Engineer: The target is a bacterial DUF551 domain-containing protein.

Target sequence: MKWIAMEEQKPTPKIQFALFLVATDKGVGVAEYWPMDGFRNLRISGNTQYSSYDVTHWMPLPQPPTE

Starting minibinder: GSEEEEKEILRQMAEQVMPFLKGLEKWLKKNGVDVEIEVDVEEKELVITRDGEKITAEEVKKLVESSPKMDLNPLAAMGALDLLLARLQ

Modelled complex:
Amino acid sequence: MKWIAMEEQKPTPKIQFALFLVATDKGVGVAEYWPMDGFRNLRISGNTQYSSYDVTHWMPLPQPPTE
Amino acid sequence: GSEEEEKEILRQMAEQVMPFLKGLEKWLKKNGVDVEIEVDVEEKELVITRDGEKITAEEVKKLVESSPKMDLNPLAAMGALDLLLARLQ
């Protein structure tokens, strides 16, 4: 798994939006990325409320474990 | 018009989230917790059971957070579940 810097490349979902892991100044979480709007609806574990945040890195959601 | 758009967004969300919910079930079972997650997009319903009894998403969150093998996969699945729940209202 490798984090992608927003300054190097933005997510390019092929559909209206897609989910990504994001690294922010508030921690690591999951957010929607909408090409028209950017990141929306950030969810960080611990159920923390955020007034603002900066996404610095993103990556595709890791494949769920199989067995 | 926006009701059809909202339903389509919900379907797209569910399609992206369902593999992670199935992975979360497997991860919890591997950690000794038998949980089943069922989603019905058309009825806007999500039901979680543990050993046949309904439990809440907050209870699942506690089970995940209390596990000694916390990593990015279950955290990602919990975030995805939270996003889906918000759209099911």

Analyst: Every structure and every change in binding here is computed, not measured.

Engineer: The first trial is I9L+P19I, in the binder's first helix. I9 rests against the target's F17 and W34, while P19 grazes its P64. What happens?

Analyst: Computed binding goes down. L9 keeps the same aromatic partners and I19 settles against P64, so the contacts don't explain the loss.

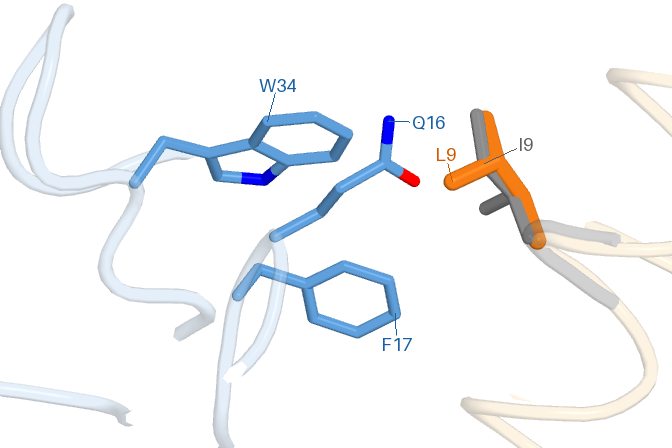
The binder's I9L near target Q16, F17 and W34, with the old side chain gray, the new one orange and target residues blue. Here and below, any dashes link polar atoms that lie close in one sampled model; the text counts only contacts that most of the models share.

Engineer: What about P19K+L75N? Binder L75, in the third helix, only brushes the target's V30 and S45.

Analyst: Predicted affinity falls. Both new side chains stay peripheral, while binder F20 and N73 lose packing against the target's proline-rich tail. Either mutation could be responsible.

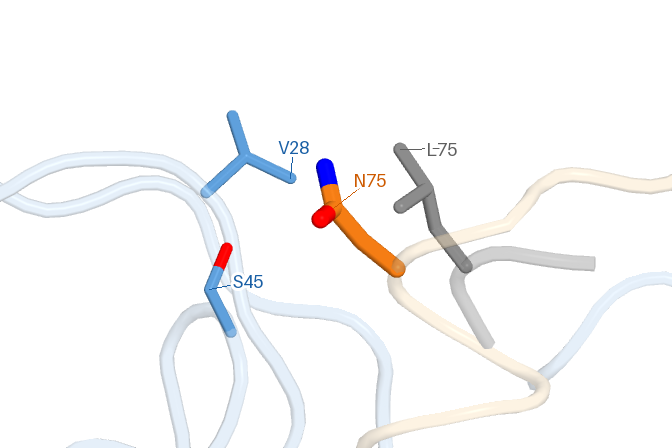
The binder's L75N beside target V28 and S45.

Engineer: And P19K+L75M, replacing the same two marginal contacts?

Analyst: This also diminishes predicted binding. K19 finds no steady partner, and M75 just skims target V28. Every variant lacking P19 does worse, so proline may shape the helix usefully, but it never changes alone.

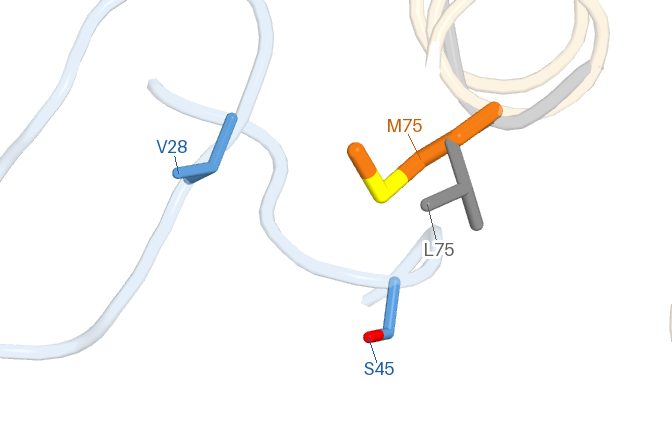
The binder's L75M beside target V28 and S45.

Engineer: Next is L83I. In the binder's third helix, L83 lies across target L19, V30, A31, E32, N41 and R43.

Analyst: Computed binding drops. Isoleucine keeps that patch except for N41. Branching closer to the backbone probably shortens its reach.

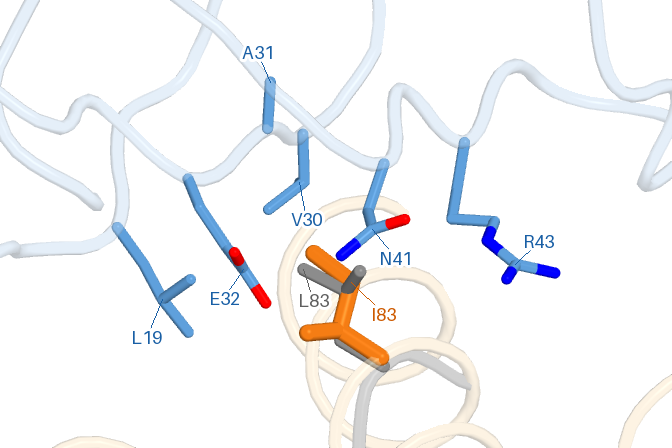
The binder's L83I among target L19, V30, A31, E32, N41 and R43.

Engineer: How does M13Y fare? The binder's M13 nestles against target F17, L19 and E32.

Analyst: Predicted affinity falls sharply. Tyrosine keeps those partners and hydrogen-bonds to E32, but binder I9 loses target W34 and binder L83 loses E32. A rigid ring may displace neighbors that flexible methionine accommodates.

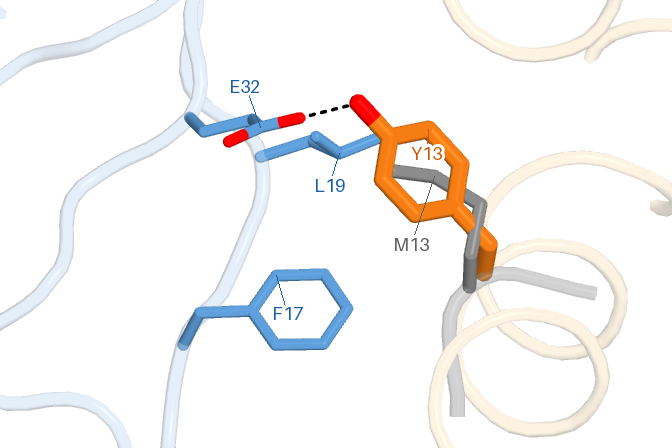
The binder's M13Y with target F17, L19 and E32.

Engineer: Then M13H, a smaller ring at that same site?

Analyst: Again, computed binding goes far down. Histidine touches F17 and L19 and hydrogen-bonds to E32, while binder L83 loses both L19 and E32. With either ring, the new bond apparently cannot pay for disturbed packing.

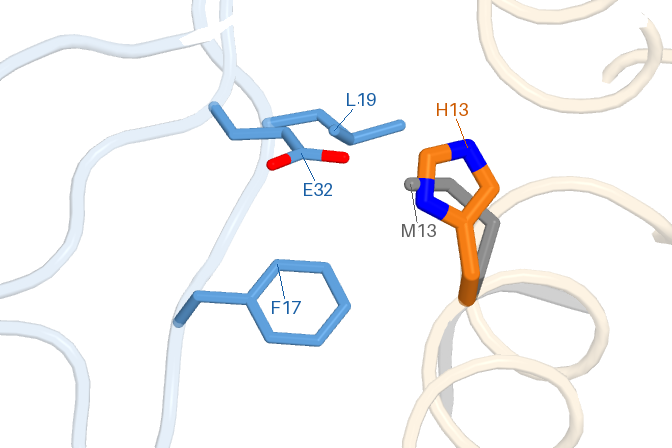
The binder's M13H with target F17, L19 and E32.

Engineer: Consider Q16I+K61E. Binder Q16 hydrogen-bonds to the backbone of target F17 and L19 and touches A18. K61, in the second helix, grazes target N47.

Analyst: Predicted affinity holds about level, and the parent stays. I16 trades the hydrogen bonds for nonpolar contact with F17 and L19, while E61 bonds to the target's G46 backbone. Gains and losses may cancel.

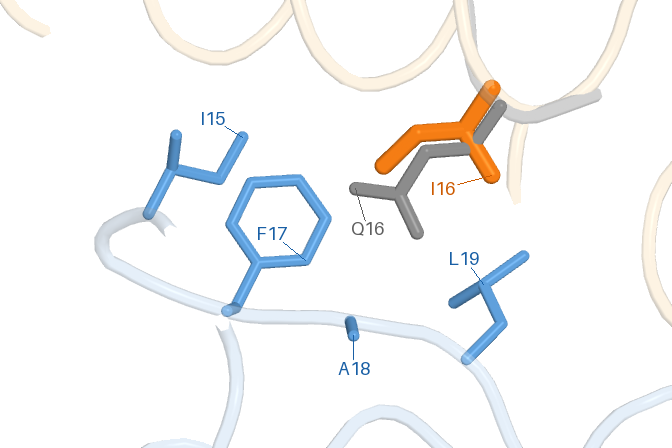
The binder's Q16I near target I15, F17, A18 and L19.

Engineer: What of G79L+L83I? Binder G79 has only faint contact with target V30 and R43, and L83 covers the patch running from L19 to R43.

Analyst: The pair is predicted to boost binding and becomes the parent. L79 fits against target G29, V30, R43 and I44, I83 again gives up N41, and binder E65 gains a hydrogen bond to target S45. Since L83I alone is unfavorable, the gain probably comes from leucine filling space that glycine leaves empty.

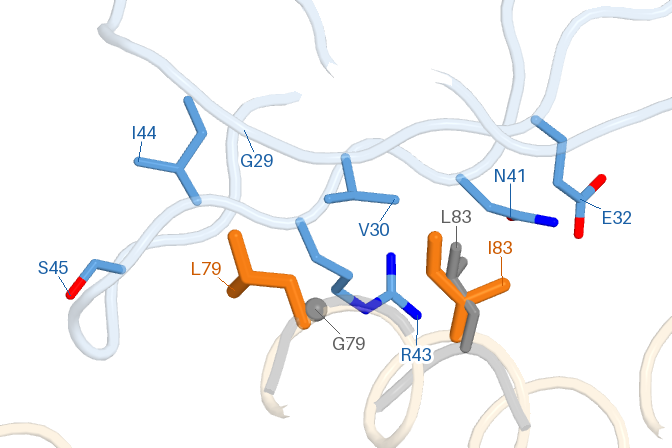
The binder's G79L+L83I with target G29, V30, E32, N41, R43, I44 and S45.

Engineer: On that parent, what does A76V do? The binder's A76 sits against target P62.

Analyst: Computed binding declines. Valine still touches P62, but binder W27, E65 and L72 lose target P65, S45 and L21, respectively. The extra bulk may nudge the binder out of place.

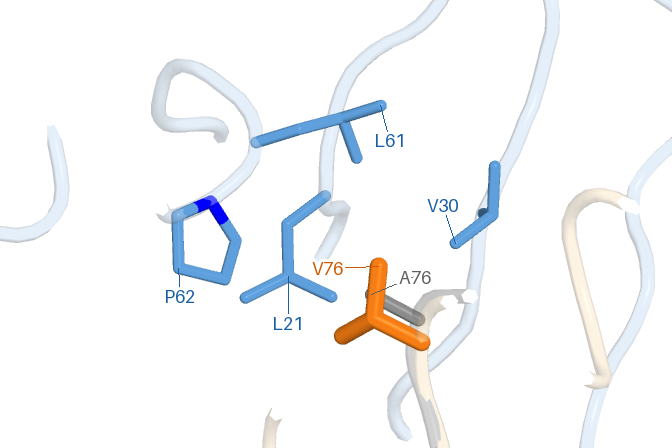
The binder's A76V near target L21, V30, L61 and P62.

Engineer: And Q12F? Binder Q12 leans on target I15 and F17 and hydrogen-bonds to the target's Q16.

Analyst: It lowers predicted affinity. Phenylalanine retains I15 and F17 but cannot make the hydrogen bond, which likely accounts for the cost.

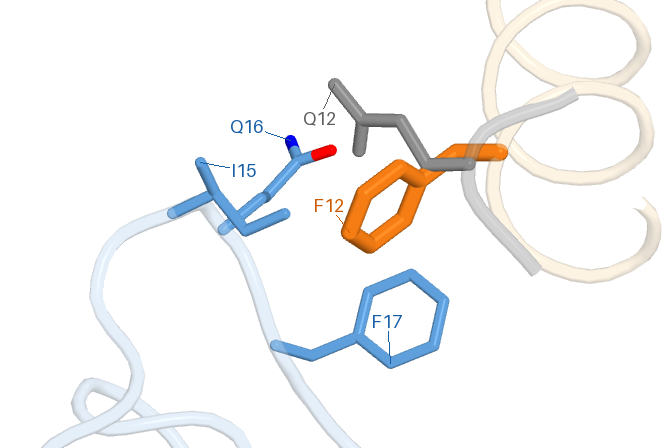
The binder's Q12F beside target I15, Q16 and F17.

Engineer: Now L72Y, where the binder's leucine meets target L21.

Analyst: Computed binding goes down steeply. Tyrosine leaves L21 for target P65. Despite new contacts elsewhere, binder E65 and N73 lose their hydrogen bonds to target S45 and Q63. The ring seems too large for leucine's place.

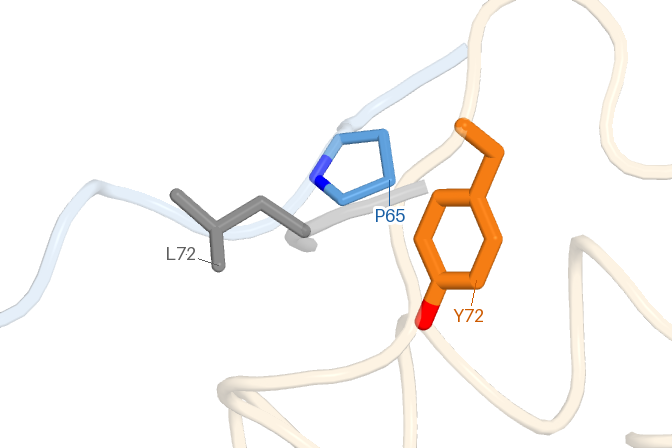
The binder's L72Y near target P65, with the old binder laid onto the new pose.

Engineer: What about I9G+F20L? Binder I9 contacts target F17 and W34, and F20, further along the helix, covers target L61 and P64.

Analyst: Predicted affinity falls. G9 hardly reaches F17 and loses W34, while L20 keeps only L61. Both plausibly leave surface uncovered, though their effects can't be separated.

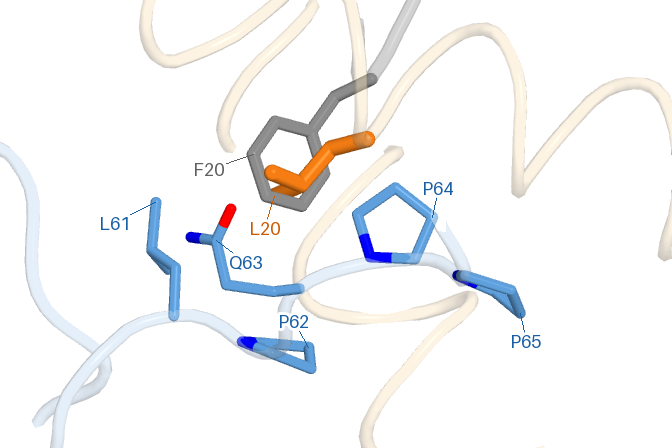
The binder's F20L beside target L61, P62, Q63, P64 and P65.

Engineer: How about L72I, again at the contact with target L21?

Analyst: Computed binding is essentially unchanged, so the parent stays. Isoleucine preserves that contact, although binder A77 loses target P65. An aliphatic side chain of this size appears sufficient.

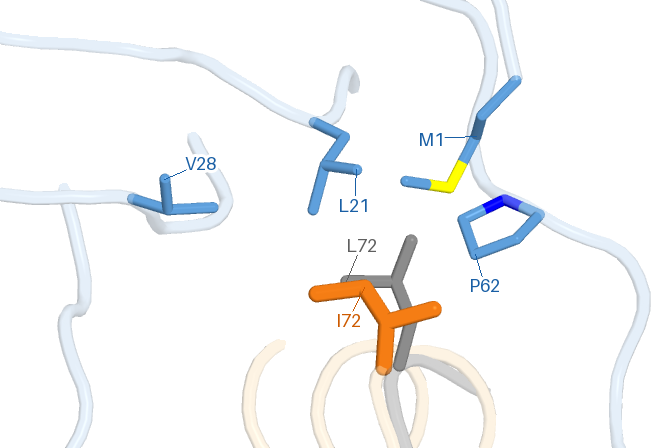
The binder's L72I near target M1, L21, V28 and P62.

Engineer: Next comes Q12E+A77L. Binder Q12 engages target I15, Q16 and F17, and A77 touches target P65.

Analyst: Together they are predicted to diminish binding greatly. E12 keeps its partners and the hydrogen bond, but L77 has no stable contact, and binder W27 and N73 lose P65, with N73 also losing its bond to Q63. That suggests crowding by leucine, although the new charge could contribute.

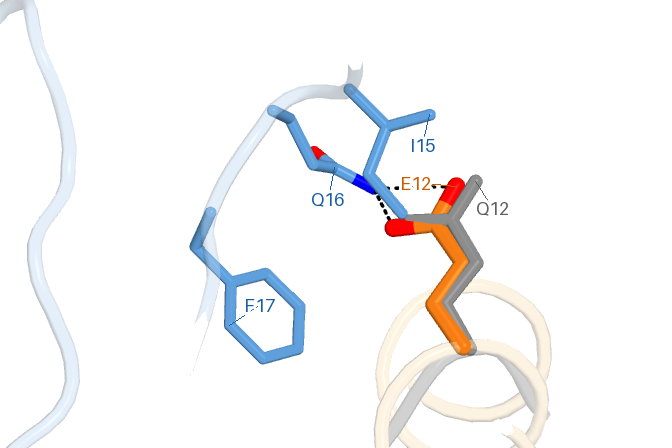
The binder's Q12E beside target I15, Q16 and F17.

Engineer: And P74Y? The binder's P74 also lies against target P65.

Analyst: Computed binding weakens. Tyrosine maintains that contact, but binder W27 loses P65 and binder E65 loses its bond to target S45. Proline's compact, rigid shape may help position the third helix.

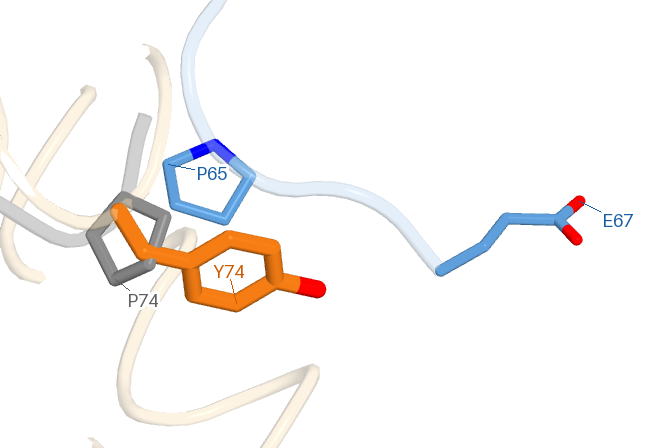
The binder's P74Y near target P65 and E67.

Engineer: What does F20H do, given that binder F20 covers target L61 and P64?

Analyst: Predicted affinity rises, making this the parent. Histidine keeps both contacts and hydrogen-bonds to the target's P62 backbone. Binder N73 and A76 gain target P62 and L21, respectively, while P74 and A77 lose P65. A polar ring probably suits this spot by preserving the packing while satisfying a backbone carbonyl.

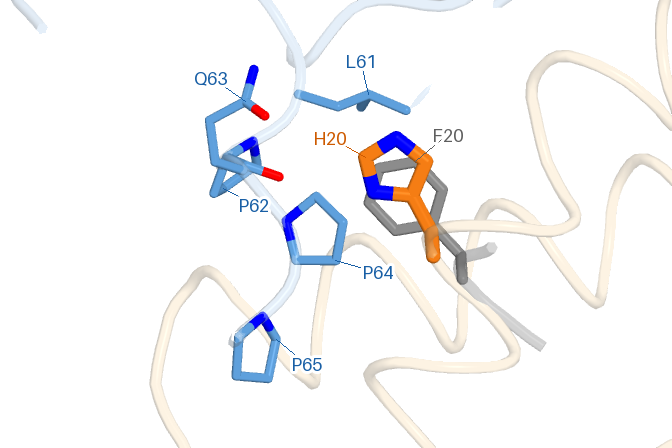
The binder's F20H beside target L61, P62, Q63, P64 and P65.

Engineer: Then N73S? Binder N73 touches target P62 and hydrogen-bonds to the Q63 backbone.

Analyst: Computed binding stays about the same, and the mutation isn't kept. Serine only skims the target from P62 to P65, and the hydrogen bond disappears, suggesting that it contributes little.

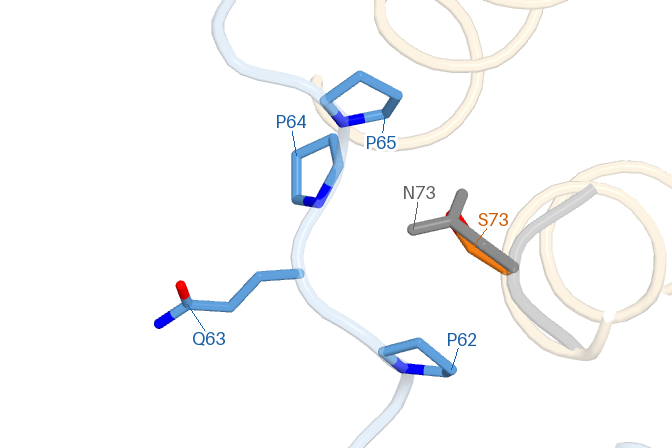
The binder's N73S beside target P62, Q63, P64 and P65.

Engineer: Which design is best overall?

Analyst: The one carrying F20H+G79L+L83I. Its predicted binding is far above the start's, and its modelled interface is confident.

Final sequence: GSEEEEKEILRQMAEQVMPHLKGLEKWLKKNGVDVEIEVDVEEKELVITRDGEKITAEEVKKLVESSPKMDLNPLAAMLALDILLARLQ

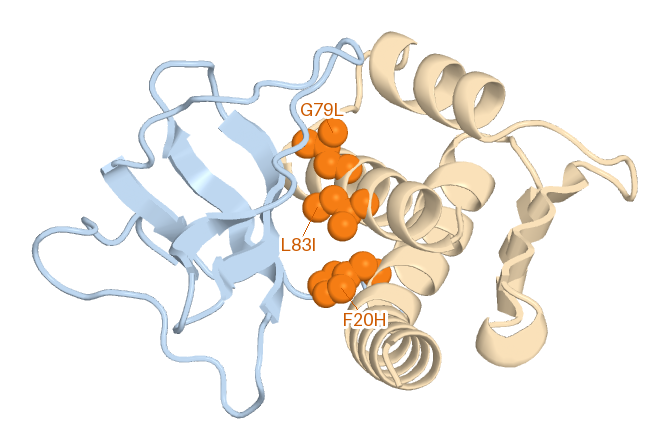
The final complex, with the target pale blue, the binder pale orange and side chains that differ from the start as orange spheres.

Engineer: So what does this target want from a binder?

Analyst: The predictions favor aliphatic packing over the target's strands. That means leucine at binder position 79 against V30 and I44, with I83 beside it, though isoleucine shows no benefit of its own. Binder 13 favors flexible methionine, 72 takes leucine or isoleucine, and 76 favors small alanine.

Along the target's loops, they favor histidine at binder 20, for packing plus a backbone hydrogen bond, and glutamine at 12. Binder I9 covers target F17 and W34, binder Q16 bonds to the target's backbone, and binder R87 forms a salt bridge with target E32, though none is tested alone.

They disfavor rings at binder 13, tyrosine at 72 or 74, phenylalanine at 12, and extra bulk at 76 and possibly 77. An added hydrogen bond appears to help only when the surrounding packing largely survives.